Target, an acylphosphatase from Planctomycetota: MFAVQVRYYGRVQGVGFRATARDTARGFKLGGWVRNEPDGTVLLHAQGPESEVEAFLADLHERMSRFITREERTSVAASDKFSSRFEILR

Starting design, an 80-residue minibinder: MNLERFSSGGSPSDEERRRRALERFKDFAREMRREAEEDGASPAEAREAMRAQARYAIRYARALSDPELEREMREYFASQ

Co-folded model of the target and the binder:
Amino acid sequence: MFAVQVRYYGRVQGVGFRATARDTARGFKLGGWVRNEPDGTVLLHAQGPESEVEAFLADLHERMSRFITREERTSVAASDKFSSRFEILR
Amino acid sequence: MNLERFSSGGSPSDEERRRRALERFKDFAREMRREAEEDGASPAEAREAMRAQARYAIRYARALSDPELEREMREYFASQ
Repeated sequence: MFAVQVRYYGRVQGVGFRATARDTARGFKLGGWVRNEPDGTVLLHAQGPESEVEAFLADLHERMSRFITREERTSVAASDKFSSRFEILR
Repeated sequence: MNLERFSSGGSPSDEERRRRALERFKDFAREMRREAEEDGASPAEAREAMRAQARYAIRYARALSDPELEREMREYFASQ
């Protein structure tokens, strides 16, 4: 199971980032979550087949690129929670 | 845009496909408005984000070669 977390910097809160991530995830076989962070960044977790996760991240970047100034990507352990659903955490 | 993920499998009527697409993008717009409110976005910021998603929805309808869907998307997002 391939799993990553991505932290997005820029004008990323209040611009529909979380909604866009969930909408984008509908087209892929993956699970995970996205949330606003208190420091103004957005943190996203995605897990699933590597090709699905990579395609999802590419599409999300394309949709939100005007708002993103930097991304930090970290490989992480997969979670039993969120294995087949993508949720907005509030 | 990855249209292969939206065009494979069963064969709903064009009308049902259009209805589902409209519901998807209306749900998306509602969530965007909720996020703008939660995050205290200015009217200008909220408008910019909504315009970006309107362009995406129009592109989606054009990629499906569905001019009725494109018209409905344009009308919906113009009222937002």

The site centres on the target's Gly14–Val15–Gly16 loop and the helix that follows, where Phe17, Arg18 and Ala19 expose their backbone. Target Arg63, Arg66 and Phe67 line a neighbouring helix, and the surface is rich in arginine. The binder meets it with helices 2 and 3.

All structures and outcomes here are computed predictions, not measurements. Each variant is compared with the parent, the best design so far. Edited residues are the binder's, and the residues they touch are the target's.

## Arg5Leu + Arg34Ala + Ala36Lys

Binder Arg5 has no lasting contact, Arg34 lies against the like-charged target Arg90, and Ala36 grazes Gly14. The variant comes out behind in the prediction and is dropped. Lys36 reaches Val15 and hydrogen-bonds to the Gly14 backbone, but the Arg90 contact goes and binder Ala41 leaves Gly14. The new contacts may not repay those lost, though no single edit can be blamed.

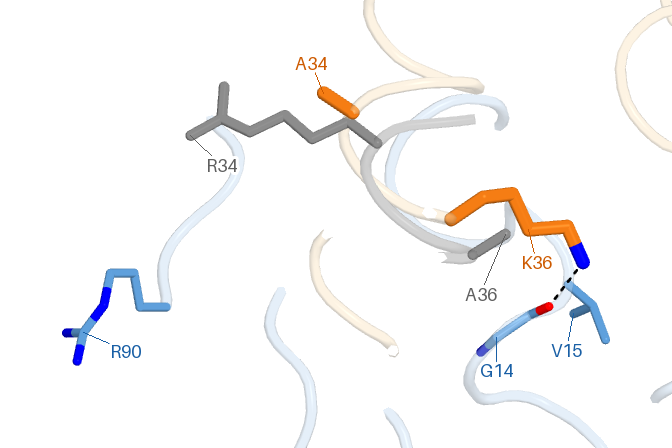
Ala36Lys and Arg34Ala near target Gly14, Val15 and Arg90, with old side chains gray, new ones orange and target residues blue. Only one of the repeated predictions is pictured each time, with dashes for its possible hydrogen bonds; the text follows the consensus of the predictions, so the two can differ.

## Phe28Arg

Phe28, on helix 2, rests against target Ala19, Thr20, Asp23 and Arg63. With arginine there, the design scores far below the parent, and no reliable bound arrangement emerges. Trading a flat ring for a flexible cation beside Arg63 probably spoils both fit and charge.

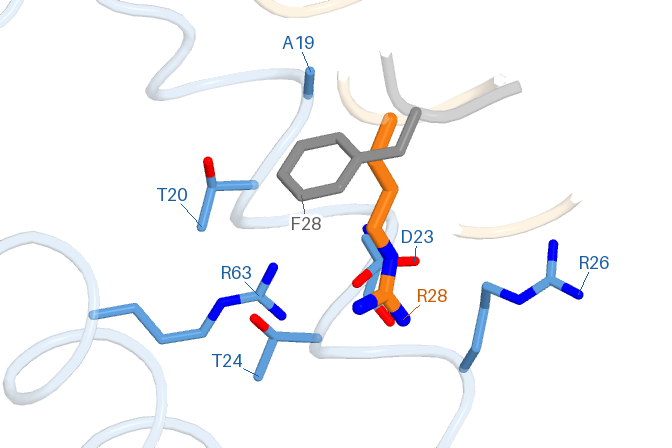
Phe28Arg laid onto the parent's pose, near target Ala19, Thr20, Asp23 and Arg63.

## Glu35Lys

Glu35 hydrogen-bonds to the target backbone from Gly16 to Ala19 and forms a salt bridge with Arg18. The variant is predicted to bind far more weakly, and cannot be placed on the target with confidence. Backbone NH groups at the start of a helix welcome an anion; lysine cannot accept their hydrogen bonds and likely repels Arg18.

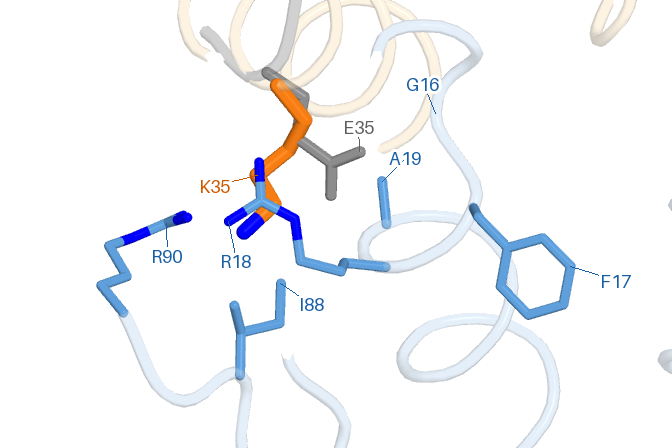
Glu35Lys laid onto the parent's pose, beside target Gly16 through Ala19.

## Phe28His + Glu31Asp + Arg55Asp

Phe28 covers the patch around target Thr20, Glu31 touches Ala19 and Ile88 and pairs with Arg22 and Arg90, and Arg55 sits near the like-charged Arg66. This combination comes out ahead in the prediction and becomes the parent.

His28 keeps the ring's packing against Ala19, Thr20 and Asp23 and adds hydrogen bonds to Thr20 and Arg63. Asp31 retains only Arg22, while Asp55 just brushes Arg66. A polar ring and less charge repulsion are plausible reasons, but the edits' shares cannot be separated.

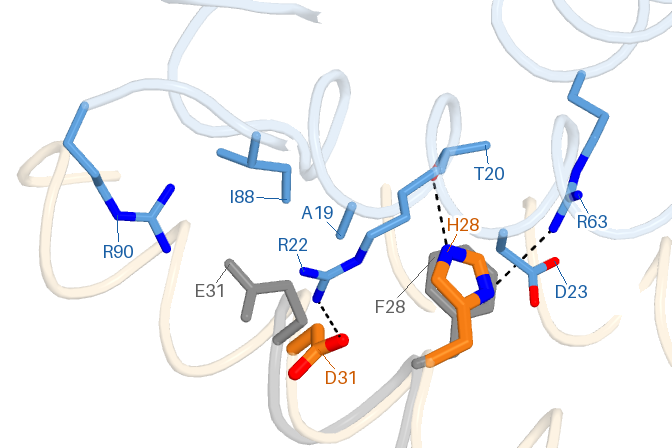
Phe28His and Glu31Asp with target Ala19, Thr20, Arg22, Asp23 and Arg63.

## Arg5Tyr + Ala36Trp

Arg5, on helix 1, holds nothing on the target, and Ala36 only skims Gly14. The variant scores level with the parent, which stays. Trp36 leans on Val15 and Tyr5 finds no partner, suggesting that position 36 has room for bulk but little to gain from it.

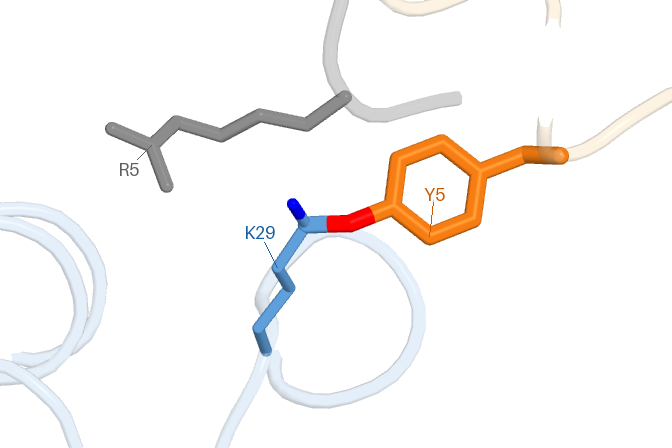
Arg5Tyr near target Lys29, with the parent laid onto the variant's pose.

## Ala49Val

Ala49, on helix 3, sits against target Val15. Valine comes out far behind in the prediction. It still touches Val15, but binder Ala41 loses Gly14. The branched side chain may be too large for this close approach, and it also suits a helix less well than alanine.

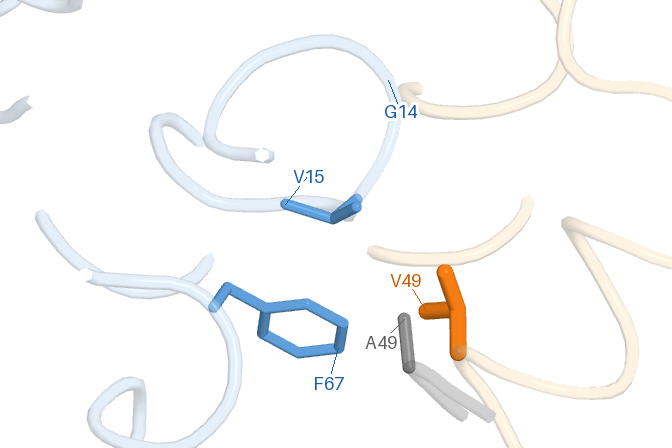
Ala49Val beside target Gly14, Val15 and Phe67.

## Arg24Lys + Tyr56Asp

Arg24 forms a salt bridge with target Asp23, and Tyr56 lies along Arg63. The pair scores far below the parent. Asp56 gains a salt bridge to Arg63, but Lys24 loses Asp23, and the links from binder Asp31 to Arg22 and binder Gln53 to Arg63 disappear. The new ion pair seemingly cannot replace these and the aromatic ring.

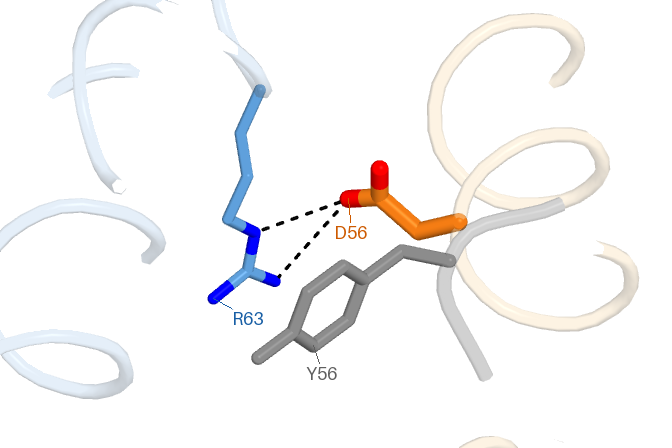
Tyr56Asp beside target Arg63.

## Phe6Asn + Glu35Gln + Glu38Asp

Phe6 has no regular target partner, Glu35 grips the Phe17–Ala19 backbone and the Arg18 side chain, and Glu38 pairs with Arg90. Predicted binding is much weaker. Gln35 loses the salt bridge and the Phe17 hydrogen bond, Asp38 falls short of Arg90, and binder Asp39 loses its bond to Gly14. Weakening this acidic cluster is the likely cost.

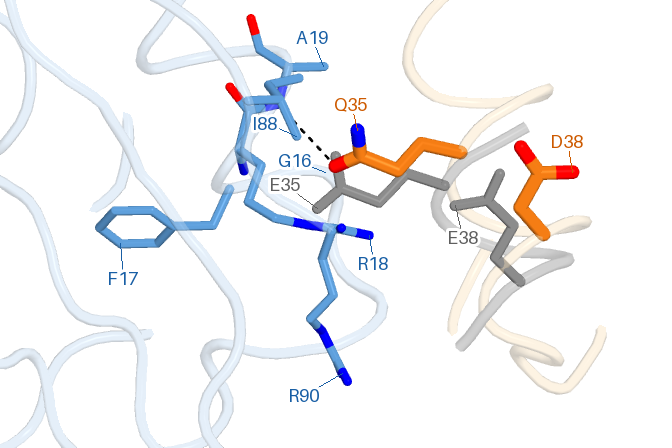
Glu35Gln and Glu38Asp with target Gly16 through Ala19, Ile88 and Arg90.

## Arg5Pro + Asp39Leu

Arg5 is free of the target, whereas Asp39 hydrogen-bonds to Asn36 and the Gly14 backbone and pairs with Arg18. The prediction is essentially unchanged, so the parent stays. Pro5 makes no contact, Leu39 only brushes the former partners, and binder Glu35 loses some backbone bonds. The contacts do not explain why this costs so little.

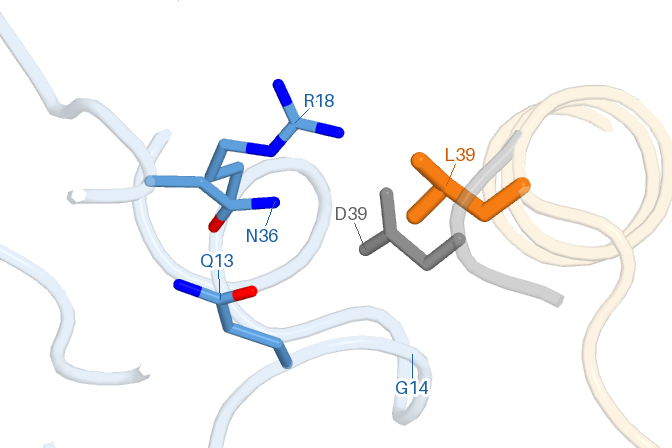
Asp39Leu near target Gln13, Gly14, Arg18 and Asn36.

## Ala29Val + Arg51Glu

Neither Ala29, on helix 2, nor Arg51, on helix 3, keeps a contact with the target. The variant scores above the parent, and both edits carry forward. The new side chains have no steady partners either, though binder Arg24 now reaches Arg26 and the Asp23 backbone. Direct contacts offer little explanation; a more negative charge may suit this basic surface, or Val29 may adjust the binder's own packing.

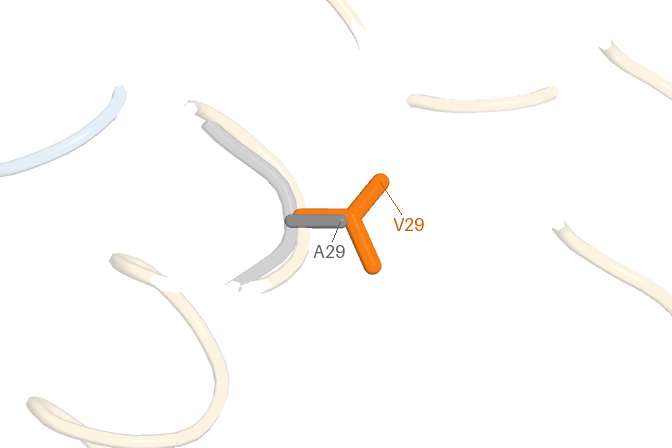
Ala29Val, with no target residue close enough to be drawn.

## Glu35Gln

Glu35 touches target Gly16, binds the Phe17–Ala19 backbone and pairs with Arg18. Glutamine alone is predicted to bind more weakly than the parent. It holds on only to Ala19. Since the two side chains are nearly the same size, the carboxylate itself appears to matter.

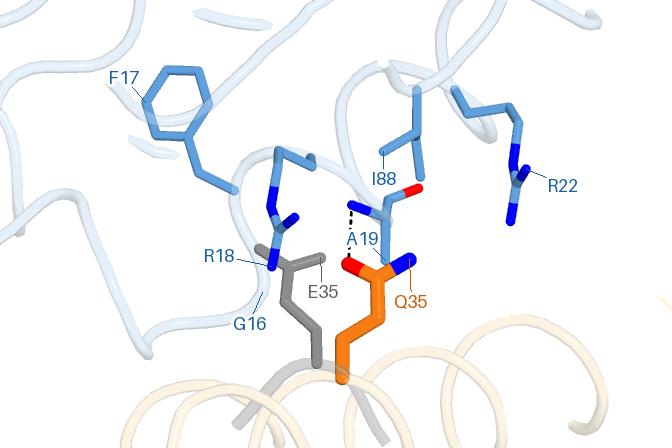
Glu35Gln beside target Gly16 through Ala19.

## Ala49Val on the current parent

Ala49 now touches target Phe67 as well as Val15. The variant scores far below the parent. Val49 keeps both neighbours, but binder His28 loses Ala19 and its hydrogen bond to Thr20, and binder Asp39 loses its bond to Gly14. Extra bulk on helix 3 seems to lever helix 2 out of place.

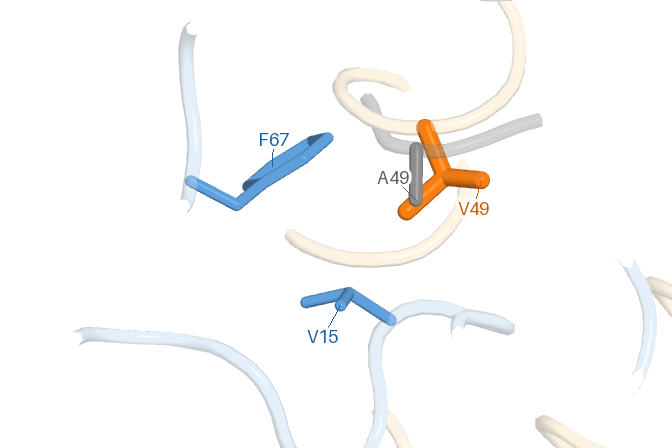
Ala49Val with target Val15 and Phe67.

## His28Val + Asp31Glu

His28 rests on target Ala19, Thr20 and Asp23 and hydrogen-bonds to Thr20 and Arg63; Asp31 pairs with Arg22. Together the edits fall far behind in the prediction. Val28 reaches only Asp23, and Glu31 merely skims Ala19 and Arg22. Losing the ring is the likelier cause, since the starting design accommodates Glu31.

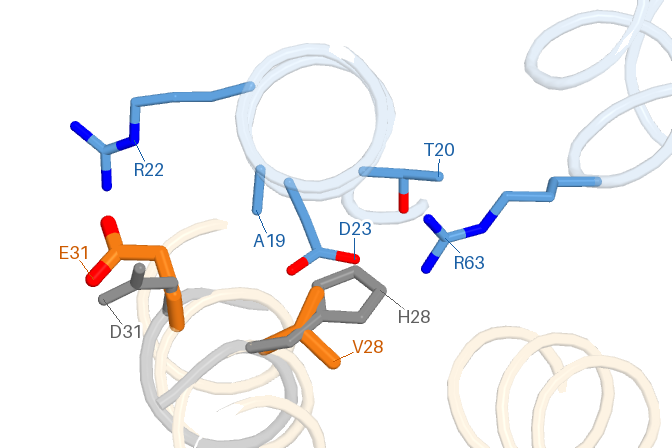
His28Val and Asp31Glu with target Ala19, Thr20, Arg22, Asp23 and Arg63.

## Ala36His + Ala52Gln

Ala36 lies at the fringe of target Gly14, and Ala52 sits against Arg66. This variant scores below the parent. His36 touches Val15 and bonds to the Gly16 backbone, while Gln52 bonds to the Arg63 backbone. These gains do not explain the outcome; the larger side chains may shift the binder, whose Arg5 now meets target Phe28 and Glu52.

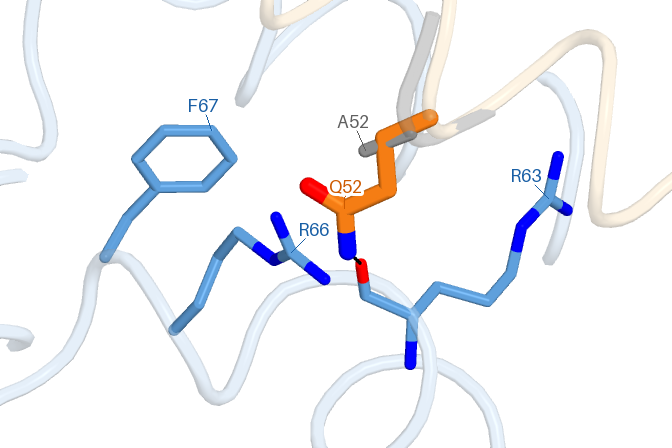
Ala52Gln near target Arg63, Arg66 and Phe67.

## Arg24Ser + Glu35Gln

Arg24 forms a salt bridge with target Asp23 and lies against Arg26, while Glu35 holds Arg18 and the surrounding backbone. The prediction puts the variant far behind. Ser24 keeps a hydrogen bond to Asp23, but both salt bridges vanish, and Gln35 bonds only to Ala19. The drop exceeds that of Glu35Gln alone on this parent, suggesting that Arg24 contributes too.

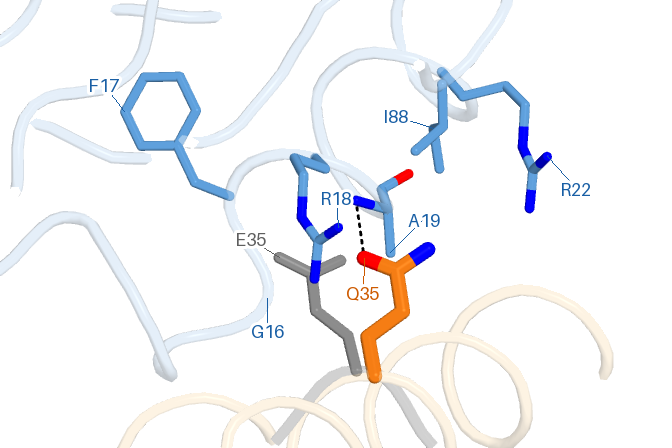
Glu35Gln near target Gly16 through Ala19 and Arg22.

## Met32Val

Met32, on helix 2, lies over target Gly16. With valine the design is predicted to bind more tightly, and it becomes the parent. Val32 keeps Gly16, binder Glu35 gains Ala19, and binder Glu48 and Ala52 meet Phe67, although the Asp31 salt bridge to Arg22 goes. A compact side chain probably lets both helices seat more snugly.

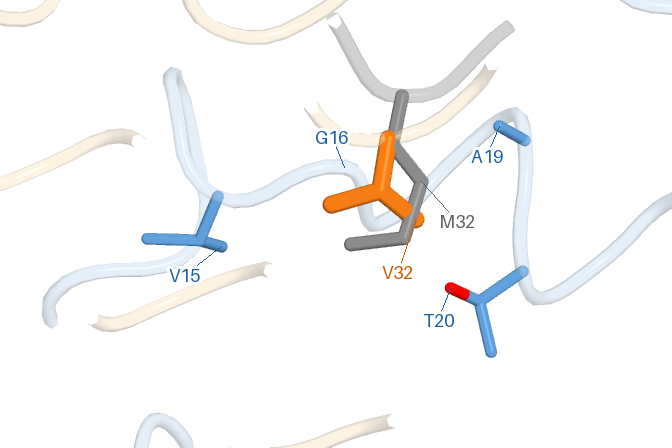
Met32Val with target Val15, Gly16, Ala19 and Thr20.

## Glu51Pro + Ala52Leu + Asp55Glu

Glu51 grazes target Arg66, Ala52 nestles against Arg66 and Phe67, and Asp55 forms a salt bridge with Arg66. The variant scores far below the parent. Leu52 keeps both neighbours, but Pro51 and Glu55 lose Arg66, and binder His28 loses its bond to Thr20. Proline may distort helix 3 and leucine may crowd the interface; their effects cannot be told apart.

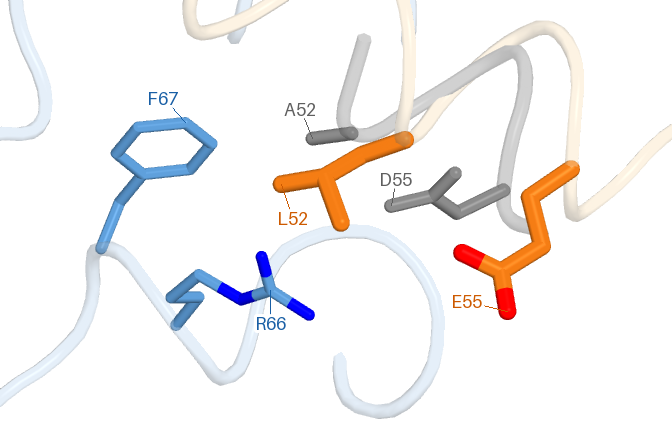
Ala52Leu and Asp55Glu near target Arg66 and Phe67.

## What the target wants

The best design overall: MNLERFSSGGSPSDEERRRRALERFKDHVRDVRREAEEDGASPAEAREAMEAQADYAIRYARALSDPELEREMREYFASQ

It carries Phe28His + Ala29Val + Glu31Asp + Met32Val + Arg51Glu + Arg55Asp and scores far above the start, with a confidently predicted interface.

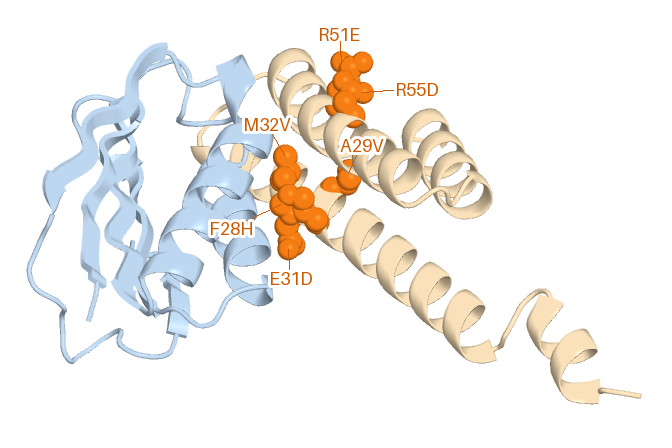
The final complex, target pale blue and binder pale orange, with side chains that differ from the start as orange spheres.

On helix 2, the predictions favor glutamate at binder position 35, facing the target's Phe17–Ala19 backbone and Arg18. They favor a flat ring at 28, with histidine also able to bond to target Thr20 and Arg63, a compact valine at 32 over target Gly16, and arginine at 24 for target Asp23. Binder Asp39 is well connected but appears replaceable.

On helix 3, they favor alanine at 49 against target Val15. With evidence only from combined edits, they also favor alanine at 52, aspartate at 55 for target Arg66, and tyrosine at 56 along target Arg63.

The predictions argue against positive charge at 28 or 35, a neutral amide at 35, and extra bulk at 49 and probably 52. Enlarging position 36 adds contacts without a predicted gain in any variant tried.